# Mutational analysis of a minibinder against a cyanobacterial response regulator receiver protein

The target is a response regulator receiver protein from Cyanobacteriota.

Target sequence: MLMLSCELSTLRVLVVDDHELTRLTLQLVFSCQENIQVVGLASNGEEAIEMVKRCHPDVIVLDLQMPVMDGWSASSQIKAISPNTQILAYSSVEDANFQGTKAMSSFDDVCKKDVPTSELIALVRRLGQRAGDDSVAG

Starting binder: NREAKKATRELIYAAFDLMLETMRILDKLEKEFGEEGKEVRKEVIKAFKIILATIYYYYRLAQ

Predicted starting complex, target first:
Amino acid sequence: MLMLSCELSTLRVLVVDDHELTRLTLQLVFSCQENIQVVGLASNGEEAIEMVKRCHPDVIVLDLQMPVMDGWSASSQIKAISPNTQILAYSSVEDANFQGTKAMSSFDDVCKKDVPTSELIALVRRLGQRAGDDSVAG
Amino acid sequence: NREAKKATRELIYAAFDLMLETMRILDKLEKEFGEEGKEVRKEVIKAFKIILATIYYYYRLAQ
Repeated sequence: MLMLSCELSTLRVLVVDDHELTRLTLQLVFSCQENIQVVGLASNGEEAIEMVKRCHPDVIVLDLQMPVMDGWSASSQIKAISPNTQILAYSSVEDANFQGTKAMSSFDDVCKKDVPTSELIALVRRLGQRAGDDSVAG
Repeated sequence: NREAKKATRELIYAAFDLMLETMRILDKLEKEFGEEGKEVRKEVIKAFKIILATIYYYYRLAQ
């Protein structure tokens, strides 16, 4: 029996980036996807943590260098409060100190900002499959 | 039209890639010029919003 014929699962995505244009444009990018919904926009790590508590997103696209609370600190705290939430670190190439630290273990995957948008979308979908393992439900 | 839908979707993604490059420049301008850099950012953001809304409008028409 194919549960897909009953309901298409929708990935709930939280976008976290300190740049307004990036947040708004990612919202549009994901809105072009049939089964992705942006459930929140946050401009720093503290806002992201509050949004996670309220919205319980499936996937977070998380900028690393942000004011107030950076992405490394935010990812650790988010995993503590919502372990099932998948975190995609969305970093510039200038974040070279990102390599090999234990803080990377709190991210589920990494996407550099210099890769094509299609790769970003593919990674979000892959992480969404991990978060949405309810495919056998029903 | 599936070909038109795919093409307009890809254009939105290409616009996002360009926007990311532009954002890096805007960050430098704001750090270098303070309030004047913020004004440039505001105008560039307005322009990108119009471009993206226009492309998205045609994406919806292609549905």

All structures and outcomes described here are model predictions rather than experimental results.

## Arg24Trp

In the Arg24Trp variant, predicted recognition of the target is about equal to that of the running best, the starting design. Arg24, on the binder's first helix, only grazes target Lys113 and Asp114, and tryptophan merely brushes target Glu94. One marginal contact replaces another.

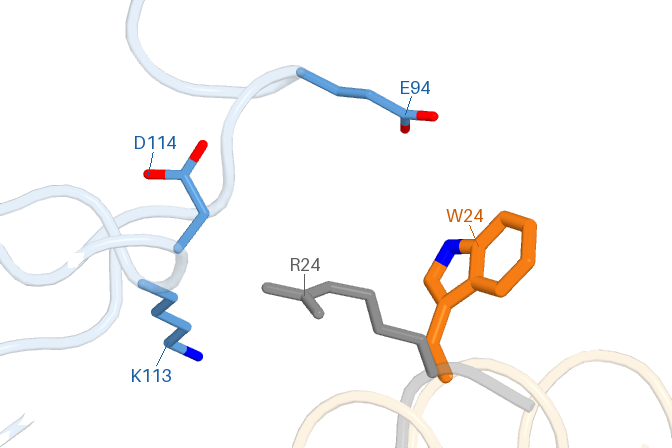
Arg24Trp, with the old side chain in gray, the new one in orange, and target Glu94, Lys113 and Asp114 in blue. Each close-up shows one of several predicted models, with close polar atoms joined by dashes; the description keeps to bonds found in a majority of the models.

## Asp27Glu

If Asp27Glu is made, binding is expected to be essentially untouched. Neither acidic side chain holds a lasting target contact from this first-helix position, so the extra methylene appears to offer nothing.

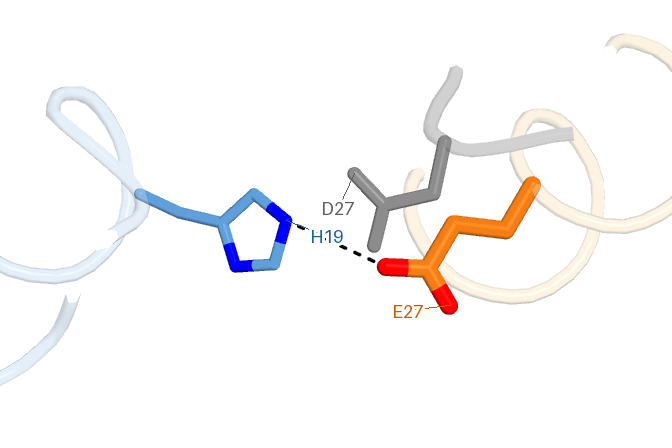
Asp27Glu with target His19.

## Tyr59Val

Tyr59Val gives a predicted looser binder than the running best. Tyr59, on the binder's second helix, rests against target Cys32, whereas the variant cannot be placed reliably. Valine may be too short to preserve that contact.

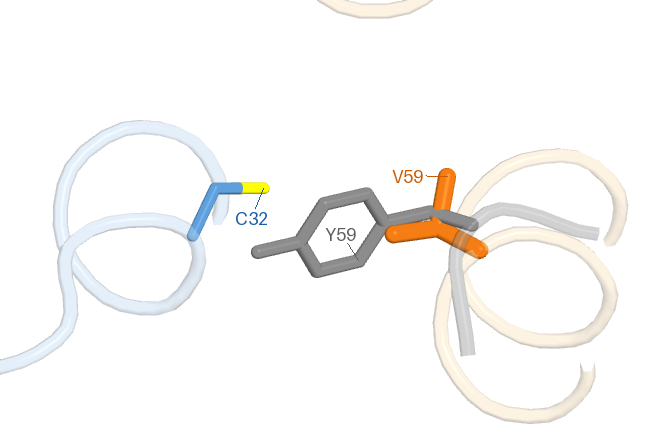
Tyr59Val, laid onto the earlier design's pose, with target Cys32.

## Met23Thr

Computationally, the binder carrying Met23Thr binds comparably to the running best. Both side chains reach target His19 from the first helix, which may explain the tolerance. Added packing of binder Lys49 against target Glu20 brings no evident advantage.

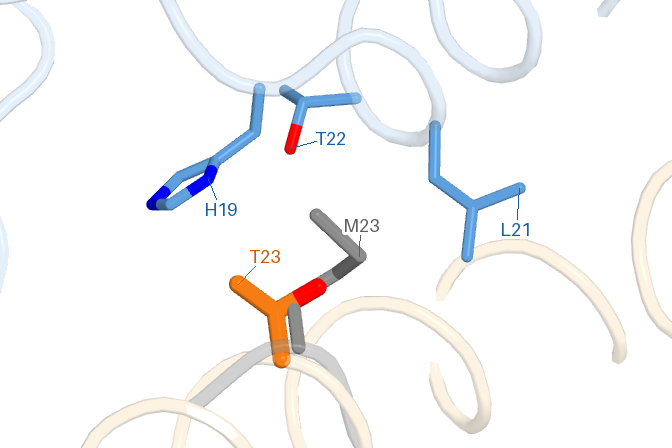
Met23Thr with target His19, Leu21 and Thr22.

## Arg24Pro+Tyr59Glu

In the Arg24Pro+Tyr59Glu variant, predicted recognition is poorer than in the running best, and no dependable complex emerges. Proline may distort the first helix, while glutamate puts a charge where an aromatic ring meets target Cys32. The two effects cannot be separated.

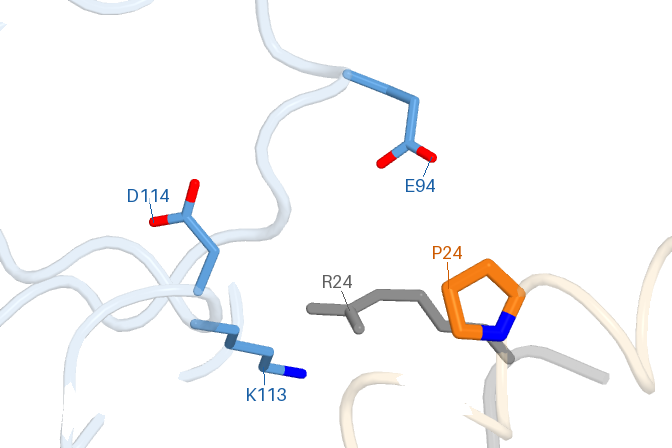
Arg24Pro with target Glu94, Lys113 and Asp114.

## Phe16Leu+Arg24Val

With Phe16Leu+Arg24Val, binding is expected to stay about the same. On the first helix, leucine keeps the phenylalanine's contacts with target Thr25 and Val29 and adds Leu28, but loses Leu26, Tyr90 and Thr117. Valine settles against target Lys113 and Asp114. Elsewhere, binder Arg41 gains a hydrogen bond to target His19, while binder Arg9, Ile12 and Tyr13 lose packing. The gains and losses plausibly cancel.

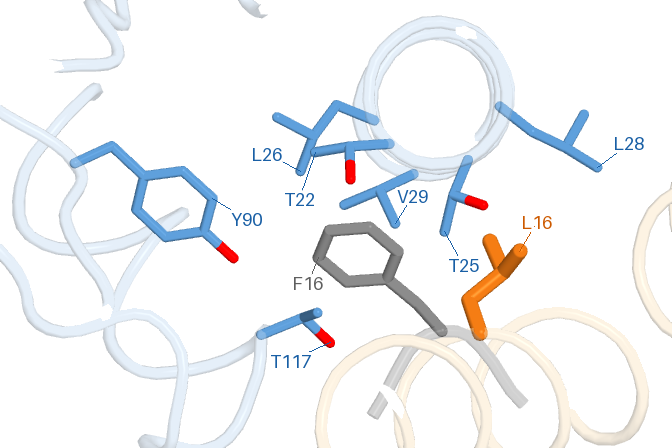
Phe16Leu with target residues including Thr25, Leu28, Val29 and Tyr90.

## Met23Asn

Met23Asn yields a far tighter predicted binder, which becomes the running best. Asparagine retains the contact with target His19, adds Leu21 and forms a hydrogen bond to Thr22. Its compact amide seems well suited to this partly polar patch. Binder Thr22, Ile45 and Lys49 also gain packing against target Leu21, Glu20 and Leu24, respectively, although binder Arg9 and Tyr13 give up contacts.

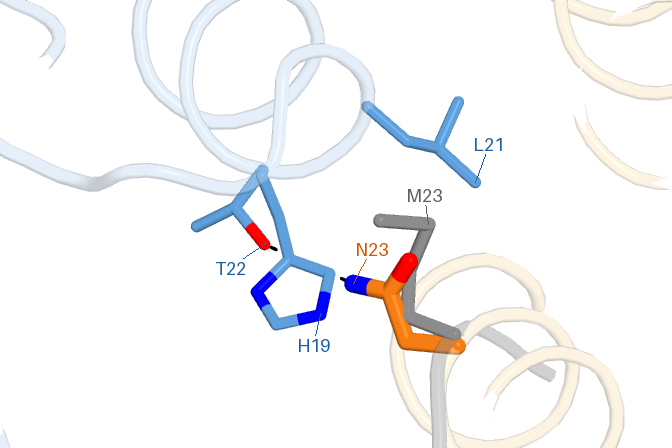
Met23Asn with target His19, Leu21 and Thr22.

## Asn23Ser

Computationally, the binder carrying Asn23Ser binds far less favorably than the running best, and its placement is uncertain. Serine can form hydrogen bonds, but it is probably too short to span target His19, Leu21 and Thr22 as asparagine does.

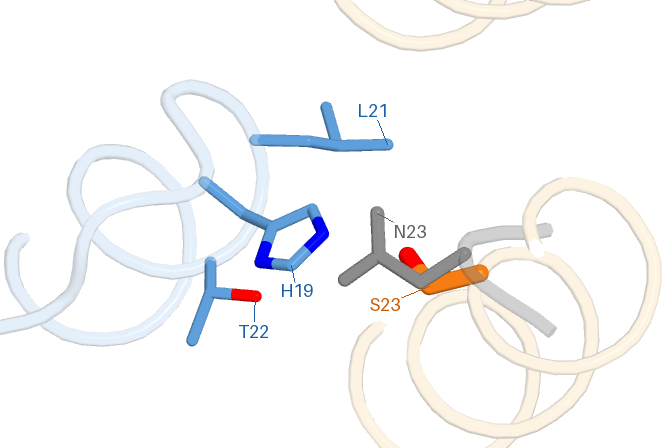
Asn23Ser with target His19, Leu21 and Thr22.

## Ala15His+Asp27Lys

In the Ala15His+Asp27Lys variant, predicted recognition is far poorer than in the running best, with no reliable bound arrangement. In the running best, binder Asp27 now hydrogen-bonds to target His19, an interaction that lysine would probably disrupt. Binder Ala15, also on the first helix, skims target Thr25, where histidine might crowd the surface. Either mutation could be responsible.

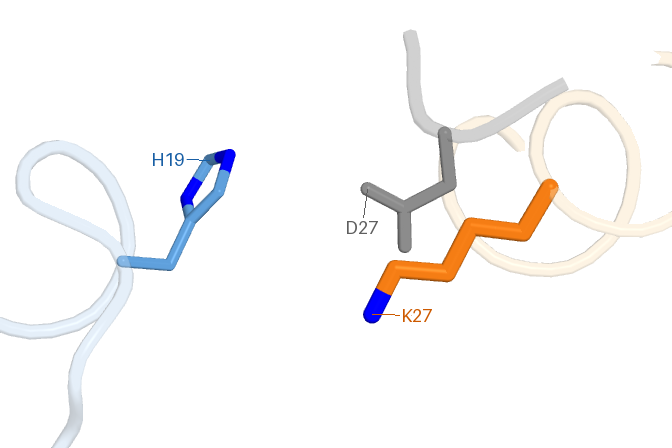
Asp27Lys with target His19.

## Phe16Gly+Tyr56Ile

If Phe16Gly+Tyr56Ile is introduced, binding is expected to be severely compromised. Binder Phe16 lies against target Thr25, Leu26, Val29, Thr117 and Leu120, a surface glycine scarcely reaches. On the second helix, isoleucine keeps the tyrosine's contact with target Leu28 but loses Cys32. Binder Tyr13 and Asp17 gain hydrogen bonds, while binder Asn23 loses its packing with target His19. This variant alone cannot apportion the loss.

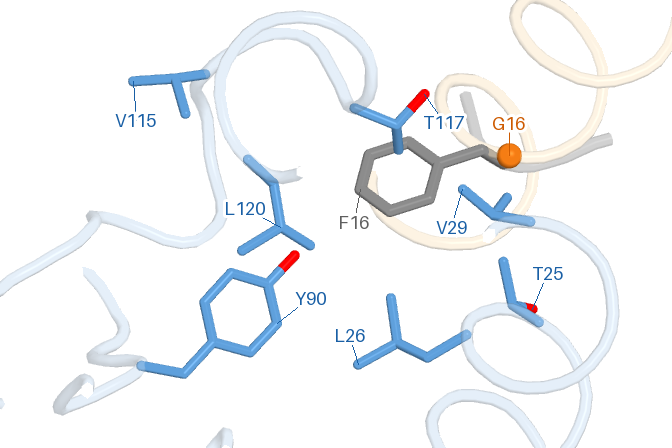
Phe16Gly with target residues including Thr25, Val29, Thr117 and Leu120.

## Ile12Phe+Phe16Ile

Ile12Phe+Phe16Ile produces a far looser predicted binder than the running best, without a well-defined complex. Binder Ile12 sits one turn from Phe16, against target Leu28, Val29 and Cys32. Moving the aromatic bulk there may obstruct the fit, though neither mutation is tested alone.

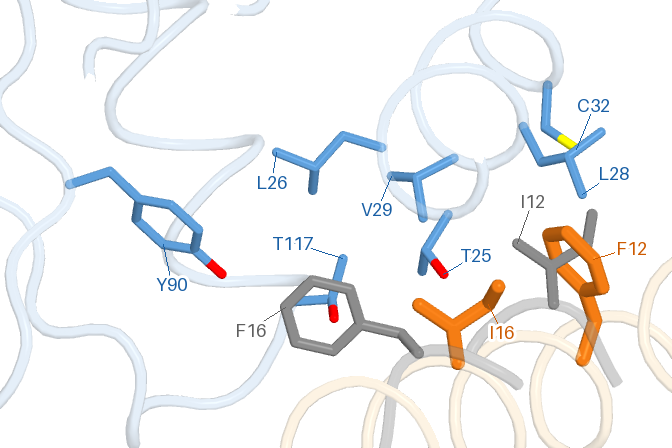
Ile12Phe+Phe16Ile with target residues including Thr25, Leu28, Val29 and Cys32.

## Asn23Trp

In the calculations, the binder carrying Asn23Trp binds far less favorably than the running best and finds no convincing position. The indole is probably too large for the site at target His19, Leu21 and Thr22. Together with methionine, threonine and serine, it suggests that both size and polar geometry matter here.

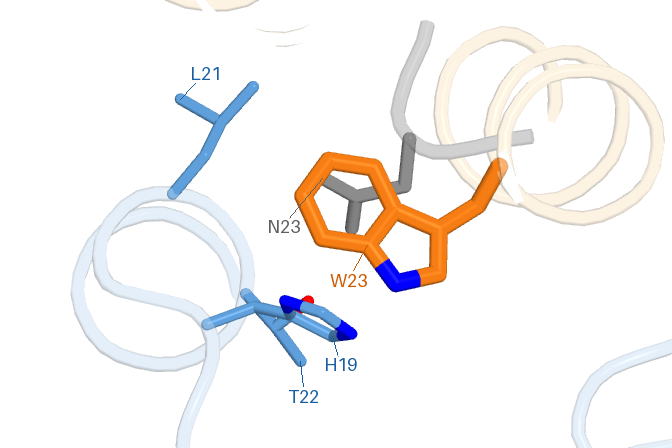
Asn23Trp with target His19, Leu21 and Thr22.

## Phe16Gly

In the Phe16Gly variant, predicted recognition is improved over the running best, and the mutation is carried forward. The ring's broad packing gives way to glancing contacts with target Thr25, Val29 and Thr117. However, binder Asp17 gains hydrogen bonds to the backbone and side chain of target Thr117, so removing the ring may let the helix seat better. The result also implicates Tyr56Ile in the earlier double mutant's decline, at least alongside Gly16.

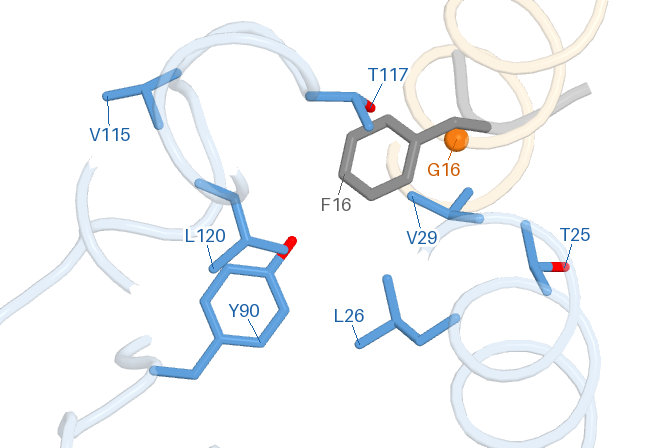
Phe16Gly with target residues including Thr25, Leu26, Val29 and Thr117.

## Ile12Ala+Leu52Ala

If Ile12Ala+Leu52Ala is added, binding is expected to improve, and both mutations join the running best. Binder position 12 keeps target Cys32 and exchanges Val29 for Leu28. Position 52, on the binder's second helix, keeps target Leu24 and Leu28 but releases Thr25. Binder Lys5 gains a salt bridge to target Glu34, and binder Arg9 and Tyr13 gain packing, while binder Met19 loses some. Smaller side chains may let the helices settle differently, but the credit belongs to the pair.

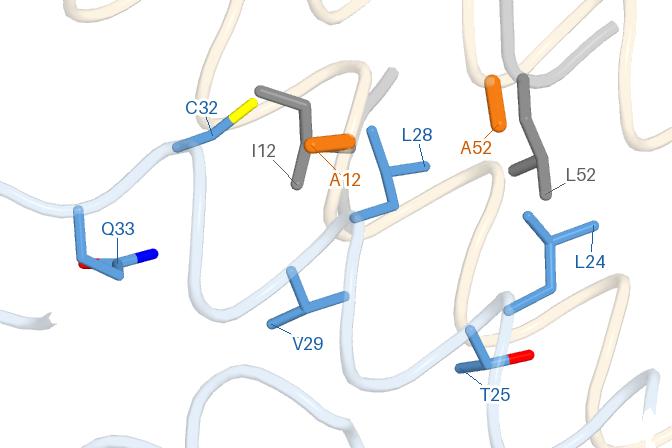
Ile12Ala+Leu52Ala with target residues including Leu24, Leu28, Val29 and Cys32.

## Lys49Met

Lys49Met gives a binder predicted to be about as tight as the running best, and it is not retained. Lys49, on the binder's second helix, forms a salt bridge with target Glu20 and leans on Leu24, whereas methionine hardly engages either. These interactions therefore seem dispensable.

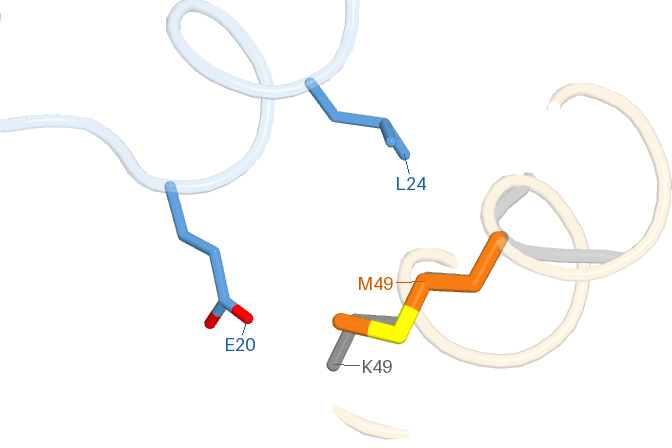
Lys49Met with target Glu20 and Leu24.

## Tyr56Thr

Computationally, the binder carrying Tyr56Thr binds comparably to the running best, which keeps its tyrosine. That ring now contacts target Ser31, while threonine only brushes target Leu28, Ser31 and Cys32. An aromatic residue thus appears unnecessary in this background. The contacts do not explain why isoleucine fares so differently in the earlier one.

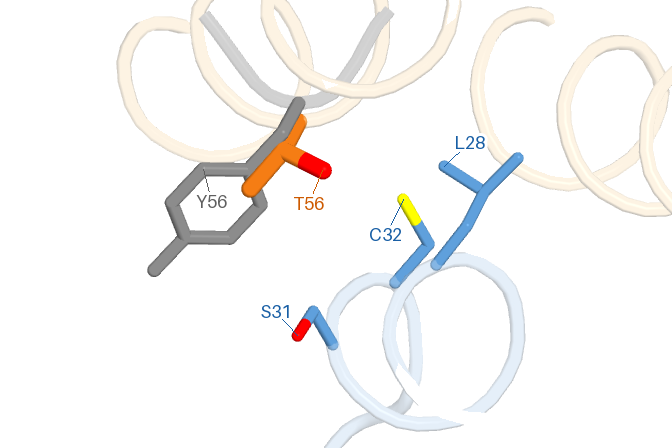
Tyr56Thr with target Leu28, Ser31 and Cys32.

## Ile55Tyr

In the Ile55Tyr variant, predicted recognition is far poorer than in the running best. Both side chains meet target Leu28 from the second helix, but binder Ala12, Met19 and Asn23 lose packing with target Leu28, Leu24 and His19, respectively. The larger ring may shift the first helix. New contacts, including a hydrogen bond from binder Asn23 to target Thr22 that the running best no longer has, do not compensate.

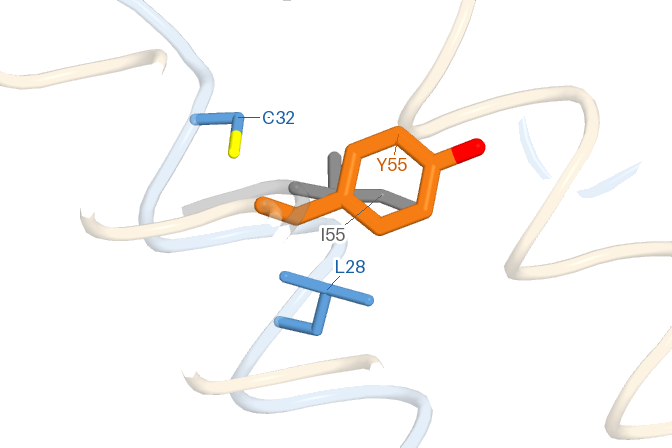
Ile55Tyr with target Leu28 and Cys32.

## Ile12Ala+Phe16Gly+Met23Asn+Leu52Ala

The best design overall carries these four mutations and is predicted to bind far better than the starting design, with a confidently modelled interface.

Final binder: NREAKKATRELAYAAGDLMLETNRILDKLEKEFGEEGKEVRKEVIKAFKIIAATIYYYYRLAQ

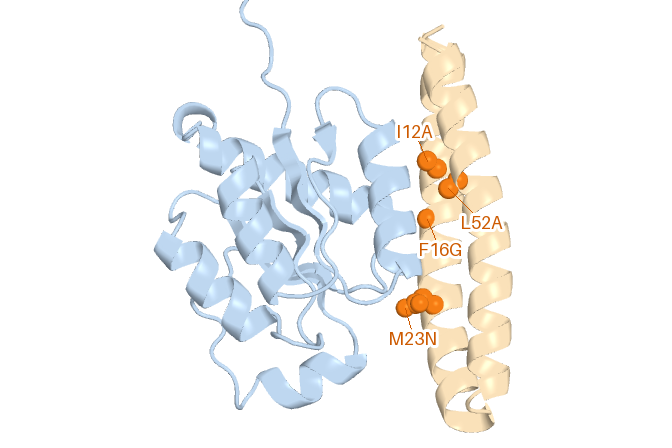
The final complex, with the target in pale blue, the binder in pale orange and the side chains that differ from the start as orange spheres.

## What the target wants from a binder

The predictions favor two helices covering target Leu21, Leu24, Leu28 and Val29, flanked by polar contacts. On one side, binder Asn23, the best residue tried at its position, meets target His19 and Leu21, and binder Asp27 hydrogen-bonds to that histidine. On the other, binder Tyr13 and Asp17 engage target Thr117, and binder Lys5 pairs with target Glu34.

Between them, the predictions favor small binder residues: glycine at 16 and alanines, tested together, at 12 and 52. Binder Met19, Ile45, Phe48 and Ile55 supply hydrophobic packing, and Tyr59 reaches target Cys32. Binder positions 24, 49 and 56 tolerate some substitutions. The changes to avoid are serine or tryptophan at 23, tyrosine at 55, valine at 59 and, alongside Gly16, isoleucine at 56.